Student: How does a binder grip a site where arginines, acidic residues and exposed hydrophobic side chains all sit close together? That is the problem for this 94-residue minibinder against glucose 1-dehydrogenase.

The target sequence is: MNNLFDLTGKVAIITGASSGIGVQIAKAFAEQGADVAILARRYKRLKKLAKEIESMGRKALPIKCDVTIEKEVISSVKTVLNNFGKIDILMNNAGVDSVGSVDIIDETEWDRVMNTNLKGVFLMSKHVIKHMKEKRYGKIINTASVCGIIGGKYEALHAYNASKGAVISLTTAMAASLAQYGITVNAIGPSLFKTEMTSPDLFKESSLKMYNEICPAGRAGNAGELNGAAIYFASDASSYTTGQTLFIDGGFTSI

The starting binder is: MTKAERKARREAIKKEMIEEIKKYLKENEDSDDEDVQALVKAAKKALKALEEDASNAEVVKALNDVMYEAQDLDVILKMLRKRGAHVYEFSVGD

Co-folded model of the target and the binder:
Amino acid sequence: MNNLFDLTGKVAIITGASSGIGVQIAKAFAEQGADVAILARRYKRLKKLAKEIESMGRKALPIKCDVTIEKEVISSVKTVLNNFGKIDILMNNAGVDSVGSVDIIDETEWDRVMNTNLKGVFLMSKHVIKHMKEKRYGKIINTASVCGIIGGKYEALHAYNASKGAVISLTTAMAASLAQYGITVNAIGPSLFKTEMTSPDLFKESSLKMYNEICPAGRAGNAGELNGAAIYFASDASSYTTGQTLFIDGGFTSI
Amino acid sequence: MTKAERKARREAIKKEMIEEIKKYLKENEDSDDEDVQALVKAAKKALKALEEDASNAEVVKALNDVMYEAQDLDVILKMLRKRGAHVYEFSVGD
């Protein structure tokens, strides 16, 4: 029985797929029936993820790709088209973290953040949209952040804030221009989520305590709690939803 | 928080980061994995900056490099937790 959120017969590209949120979303799309191309700078974890997804009964194509290098983006998109014949869904999730006030960080760090978190979205979208326009179908989902609309009183990450704010703006602009081609463009805006990179030690607990006291839900997000939003935006359930950023944050941006 | 209290907190966090980096280096500096070696190189720079009482700008630069190189590796370090206060303690000037 098909449902509105079924991805059977769909082909998805997920960037930044070797750790964290990218791993969770790639698995979630496969669980909904999608075949996936999983892209990241480092290949080893992609191979492991591909085997896990194949054990679910779906195809998984691991591709080493740095989204900041246009030649690698072009080659990766070509490889996906050669192997799967189409691209229905693009999940622009590749990104880097960064800390520091504008008076602390140097141009090299600023450029690294902007190149990955923003230019990478541009390059991947540029080379996928040509195919989506011809097919008159596409679902583009960008990983933004609550940091794209809020700052920190005590913690500065200004290059990261700027890059995620720009992703939200780019999402809105692309959605307006691409809707005429049957393409939706949306973003997810996570706050703090537990991932395999977080440790349950004493220092993590004290930092989490501050977040938990401020966040209306009283806790960080658990693994898997972004999946519903990603599946909604990836599926035909969202056929009239475009240009939107959905914050999955336990109410953090509502206060 | 007073300036003195903030300084003491920063020094305590610095000591914890130093201990964690030294443990990582002891366990990994002889690895033949290119990606691990890139992280080892960044971690050595961070250790030097922390031990030499470098400026917040120099410490943040080194820690951002560690975060960058640790991405997509199966590495859990307290100093890498963006939810924790450790890296953010150096994110602004004195």

Tutor: It has to match charges and cover greasy surfaces without stranding polar groups. The structures here are computed, as is every verdict on stronger, weaker or unchanged binding; nothing is measured. Each trial alters the best design so far and is compared with it, and only improvements carry forward.

Student: What do Lys61→Asp, Gln71→Ser and Asp74→Tyr do to the binder?

Tutor: They are expected to reduce affinity sharply. Originally, on helix 3, Lys61 pairs with the target's Asp106, and Gln71 hydrogen-bonds to its Arg42 and Gly95. The variant cannot be placed reliably, so repulsion between Asp61 and that aspartate is only a guess.

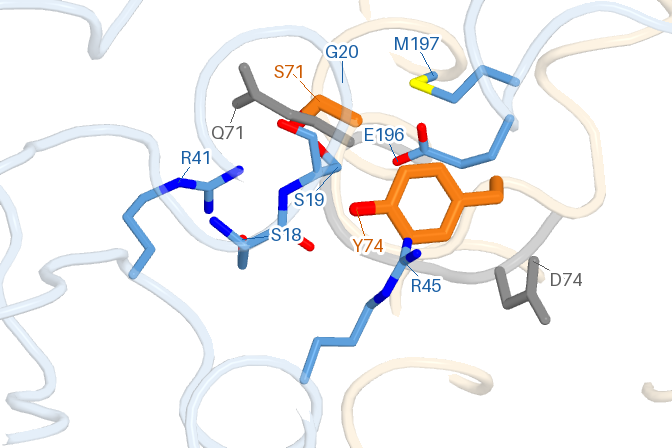
Asp74→Tyr and Gln71→Ser overlaid on the earlier pose, with old side chains gray, new ones orange, and target residues, including Ser19 and Arg45, blue. In every panel, a dashed line is a polar contact in that particular model; the text counts only contacts that most of the models share.

Student: And Asn56→Asp, Asp65→Ala and Gln71→Asn?

Tutor: This set is also expected to reduce affinity greatly. Ala65 gives up a salt bridge to target Arg112, and the shorter Asn71 loses the hydrogen bond to target Gly95. Either loss may contribute.

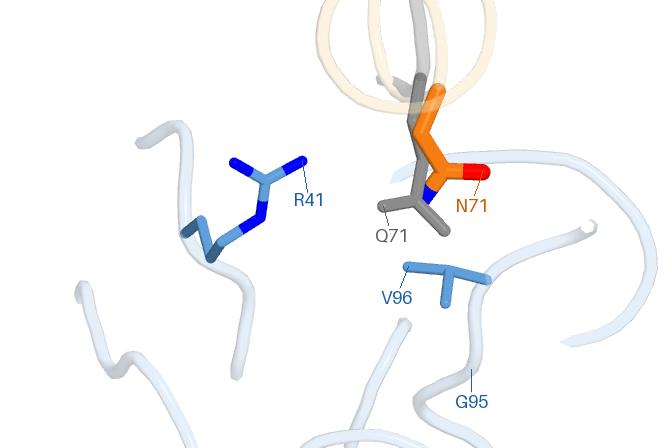
Gln71→Asn beside target Arg41, Gly95 and Val96.

Student: What about Gln71→His, Ile76→Asp and Arg81→Met?

Tutor: These are expected to enhance affinity, and all carry forward. On helix 4, Asp76 trades isoleucine's packing for a hydrogen bond to target Ser199. The binder shifts, bringing its Val75, Lys78 and Met79 against the target's Met197, Asp97 and Leu202, respectively. That reseating may explain the gain, but no substitution can claim it alone.

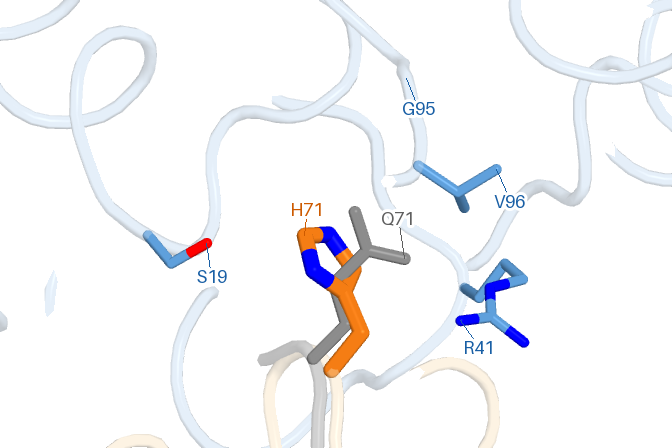
Gln71→His near target Ser19, Arg41 and Gly95.

Student: How do Glu69→Leu, Asp72→Phe and Lys78→Arg fare?

Tutor: Reduced affinity is expected. Leu69 abandons the salt bridge to target Arg42, while Phe72, in the loop after helix 3, replaces hydrogen bonds to target Ser18 and Ser19 with packing elsewhere. Arg78 keeps lysine's salt bridge, so the missing acids are likelier causes.

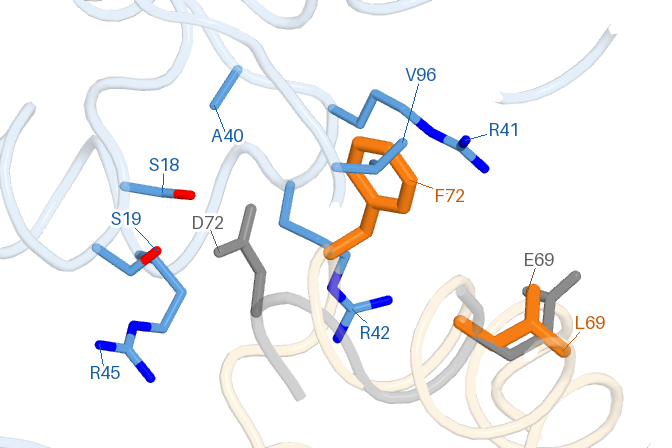
Asp72→Phe and Glu69→Leu with target Ser18, Ser19, Arg41 and Arg42.

Student: Suppose we take Asn64→Asp, Asp65→Tyr and Leu73→Asn?

Tutor: That is expected to reduce affinity steeply. Asp64 retains asparagine's hydrogen bond to the target's Val99 backbone but puts negative charge beside its Glu109. Tyr65 rests against target Arg112 without the former salt bridge. Both probably worsen the charge match.

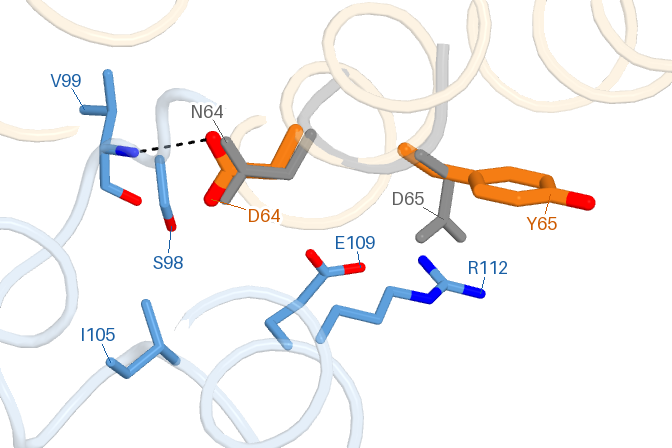
Asn64→Asp and Asp65→Tyr facing target Val99, Glu109 and Arg112.

Student: What follows from Val60→Trp, Asn64→Ser and Val75→Thr?

Tutor: Together they are expected to reduce affinity. Trp60 reaches more of the target, but the small Ser64 loses asparagine's hold on target Val99 and Glu109, which the added bulk apparently cannot repay. Thr75 still touches target Met197.

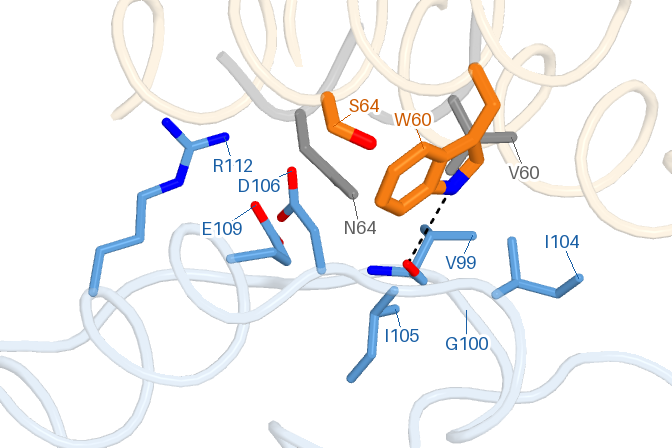
Val60→Trp and Asn64→Ser near target Val99, Ile104 and Glu109.

Student: And Ala62→Leu, Asp65→Ala and His71→Gln?

Tutor: Predicted affinity stays about level. Position 62 makes no lasting contact, and Gln71 bonds to target Gly95 instead of Arg42. Removing Asp65 sacrifices attraction to target Arg112 but relieves repulsion from target Glu109, perhaps an even trade.

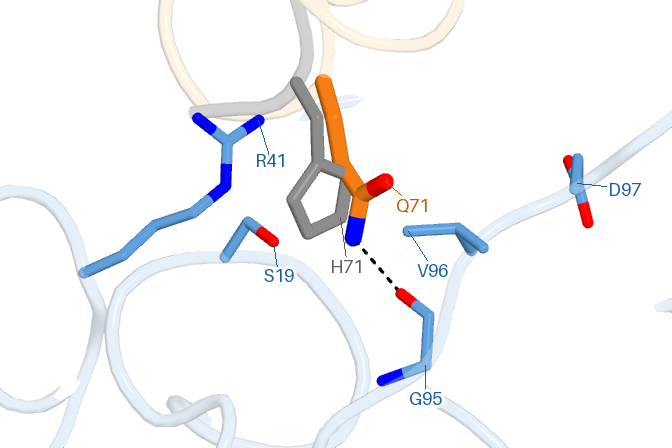
His71→Gln beside target Arg41, Gly95 and Asp97.

Student: What of Ala57→Lys, Asn64→Arg and His71→Gln?

Tutor: This trial is expected to reduce affinity. Arg64 gains a salt bridge to target Glu109, yet the binder's Val60 and Lys61 lose their respective partners, Ile104 and Asp106. Longer side chains may be unsettling their neighbours on helix 3.

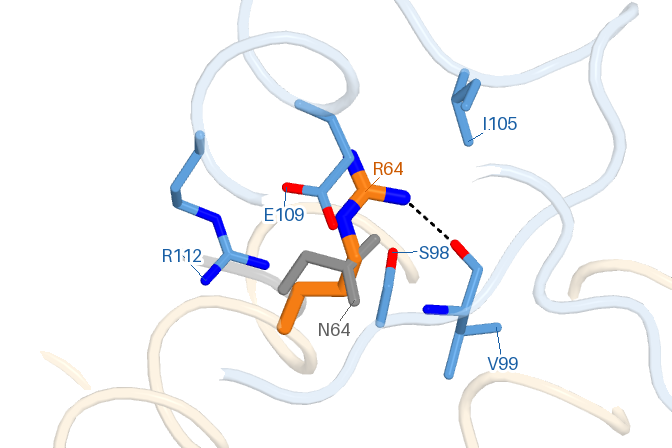
Asn64→Arg with target Val99, Glu109 and Arg112.

Student: How about Ala57→Met, His71→Glu and Val92→Leu?

Tutor: They are expected to leave affinity essentially unchanged. Met57 and Leu92 lie against target Ile104, as their predecessors do. Glu71 only grazes the target, suggesting that histidine is dispensable here.

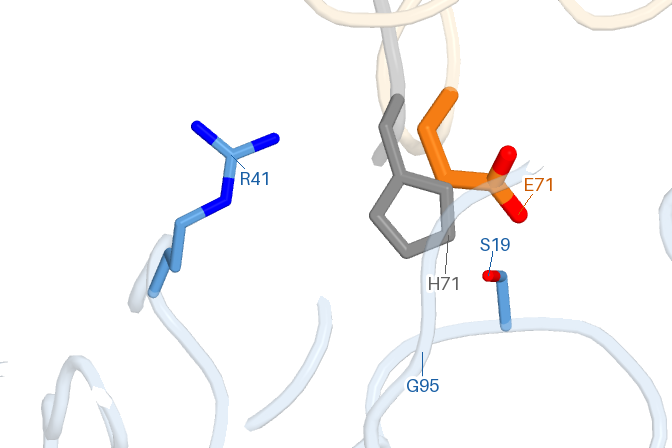
His71→Glu near target Ser19, Arg41 and Gly95.

Student: What happens with Val60→Tyr, Tyr68→Asn and Lys78→Pro?

Tutor: A large reduction in affinity is expected. The substitutions remove the ring lying against target Arg41, Val96 and Arg112, and the charge paired with target Asp97. Proline might also distort helix 4, but without a trustworthy bound structure the cause remains uncertain.

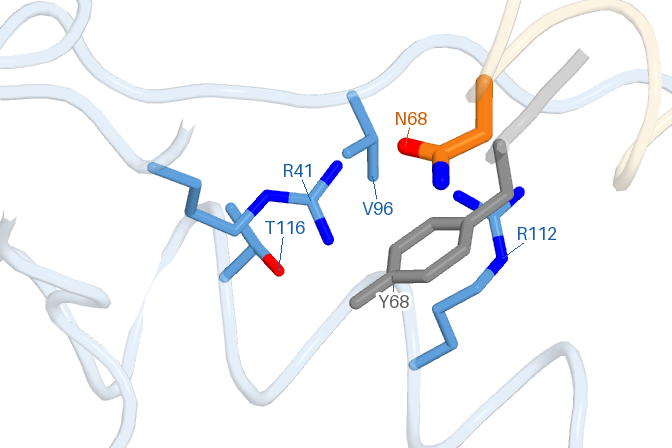
Tyr68→Asn among target Arg41, Val96 and Arg112.

Student: And Arg9→Ser, Asn64→Tyr and His86→Leu?

Tutor: These are expected to reduce affinity markedly. Tyr64 keeps the hydrogen bond to target Val99 but no longer nestles against it, and the binder's Ala57 and Val60 leave target Ile104, possibly through crowding. Leu86 also loses histidine's contact with target Leu157.

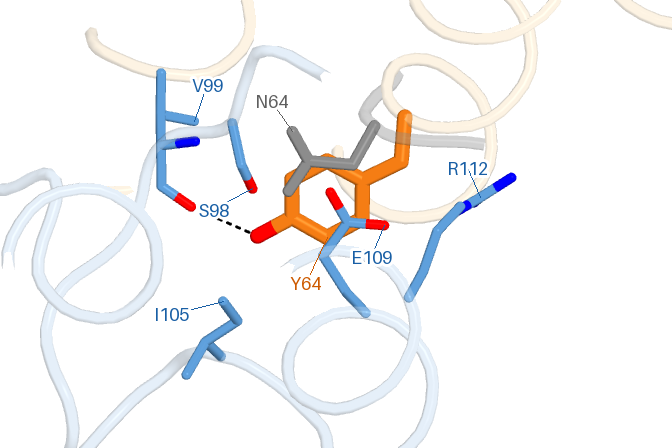
Asn64→Tyr beside target Val99, Ile105 and Glu109.

Student: Where do Leu73→Val, Lys82→Tyr and Val92→Phe lead?

Tutor: To much the same predicted affinity. Tyr82 exchanges a salt bridge with target Asp97 for packing against target Val99, and Phe92 leaves target Ile104. A new bridge from binder Asp72 to target Arg42 may compensate.

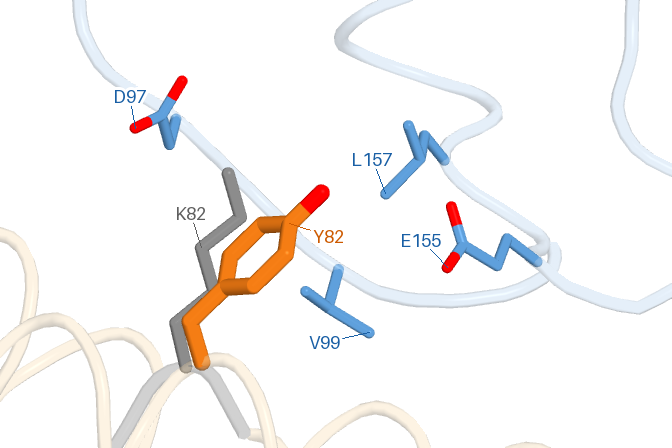
Lys82→Tyr near target Asp97, Val99 and Leu157.

Student: What about Asp65→Gln, Met67→Leu and Asp72→Gln?

Tutor: The combination is expected to reduce affinity substantially. Both glutamines still form hydrogen bonds, but offer no negative charge to the target's arginines. Branched Leu67 also loses most of methionine's contact with target Asp97 and Val99, so charge and shape may both matter.

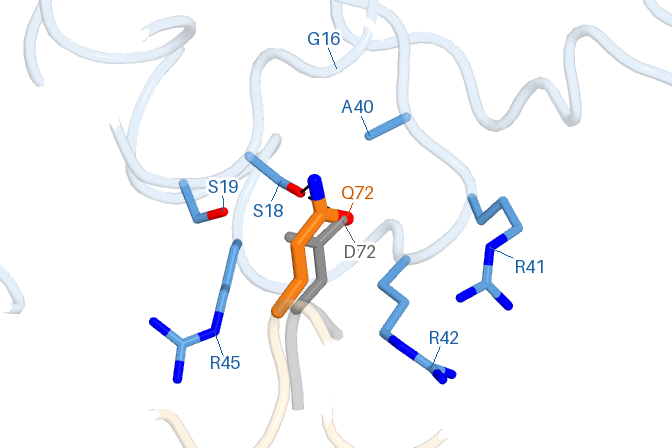
Asp72→Gln among target Ser18, Ser19, Arg42 and Arg45.

Student: And Ala57→Met, Tyr68→Gln and Asp76→His?

Tutor: Expected affinity falls. Gln68 reaches target Arg112 but loses tyrosine's contacts with target Arg41 and Val96, plausibly for want of a broad ring. His76 also forfeits the hydrogen bond to target Ser199.

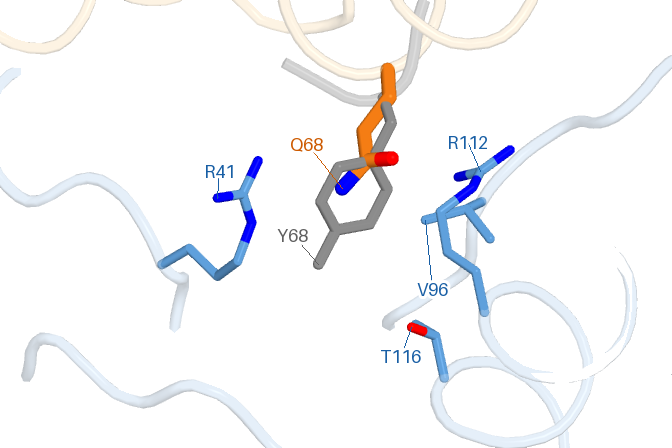
Tyr68→Gln with target Arg41, Val96 and Arg112.

Student: How do Lys61→Leu, Val75→Pro and Val92→Tyr fare?

Tutor: They are expected to enhance affinity, and join the best design so far. Leu61 surrenders the salt bridge to target Asp106 but lies against that residue and the target's Ile105 and Glu109. Pro75 and Tyr92 preserve contacts with target Met197 and Ile104, while binder Asp72 gains a bridge to target Arg42. Broader packing may outweigh an ion pair, though the substitutions are not tested separately.

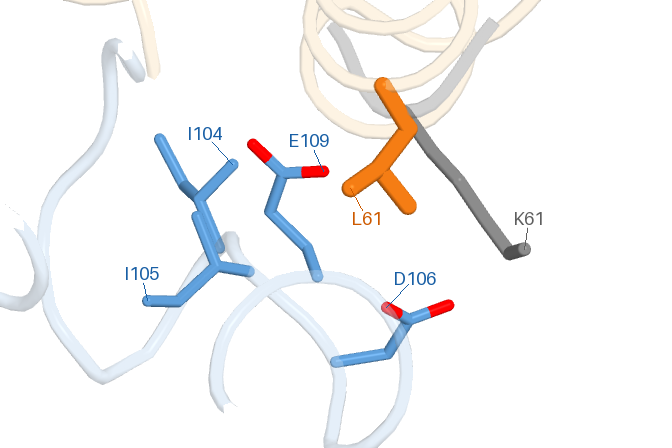
Lys61→Leu beside target Ile105, Asp106 and Glu109.

Student: What comes of His71→Gln, Met81→Arg and Phe90→Leu?

Tutor: They are expected to reduce affinity severely. Gln71 adds hydrogen bonds, Leu90 still meets target Tyr154, and Arg81 pairs with target Asp97. However, the binder moves, and its Lys78 and Lys82 lose their bridges to that aspartate. Arginine may be competing for an occupied partner.

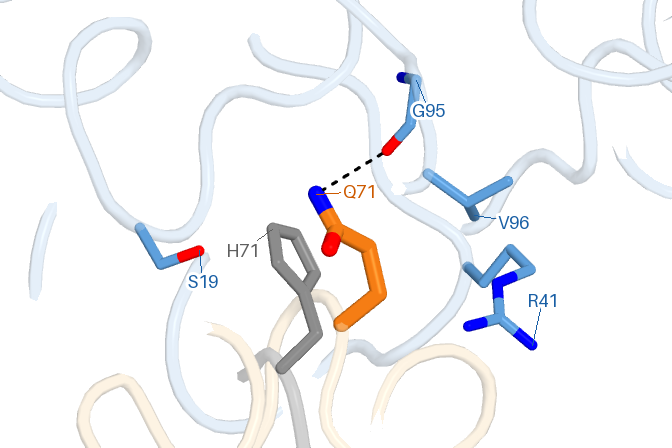
His71→Gln near target Ser19, Gly95 and Val96.

Student: And Val60→Ile, Glu69→Thr and Asp72→Thr?

Tutor: This set is expected to reduce affinity. Ile60 keeps valine's partners, and both threonines hydrogen-bond to target Arg42, but the salt bridges from those positions disappear. Neutral polarity seems a poor replacement for charge.

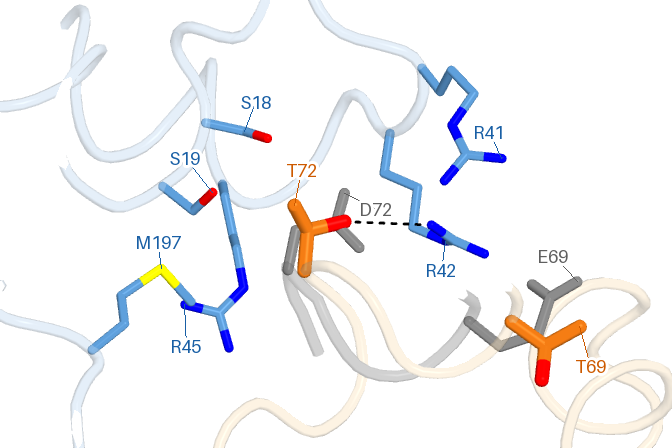
Asp72→Thr and Glu69→Thr with target Ser18, Arg42 and Arg45.

Student: Which design is best overall?

Tutor: The one combining Gln71→His, Ile76→Asp and Arg81→Met with Lys61→Leu, Val75→Pro and Val92→Tyr. Together these are expected to enhance affinity greatly over the start, and the interface is modelled with confidence.

Its sequence is: MTKAERKARREAIKKEMIEEIKKYLKENEDSDDEDVQALVKAAKKALKALEEDASNAEVVLALNDVMYEAHDLDPDLKMLMKRGAHVYEFSYGD

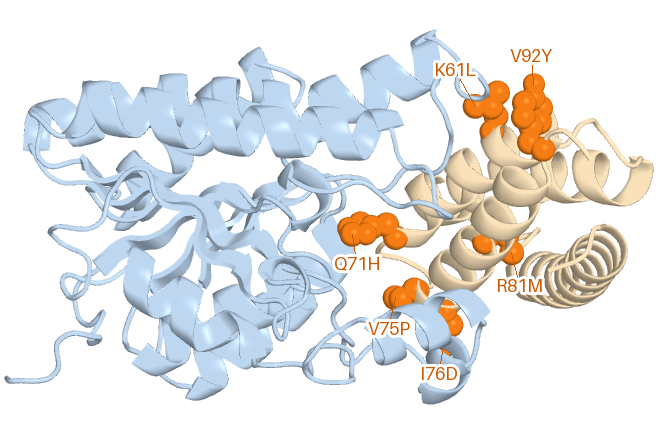
The final complex, with the target pale blue, the binder pale orange, and side chains that differ from the start as orange spheres.

Student: So what does this target want from a binder?

Tutor: The predictions favor acids at binder positions 69 and 72 facing target Arg42, tyrosine at 68 across target Arg41, Val96 and Arg112, and a compact, neutral asparagine at 64 against target Val99. They also favor hydrophobic side chains at 60 and 61 near target Ile104 and Ile105, and at 75 and 79 against target Met197 and Leu202. Binder Asp76 sits by target Ser199, and Lys78 supplies positive charge for target Asp97. Binder positions 57, 71 and 92 appear more forgiving.

Because the substitutions come in groups, these preferences are inferences. They argue against removing the acids at 69 and 72, shrinking Tyr68, resizing or charging Asn64, and adding a salt bridge that displaces contacts already in place.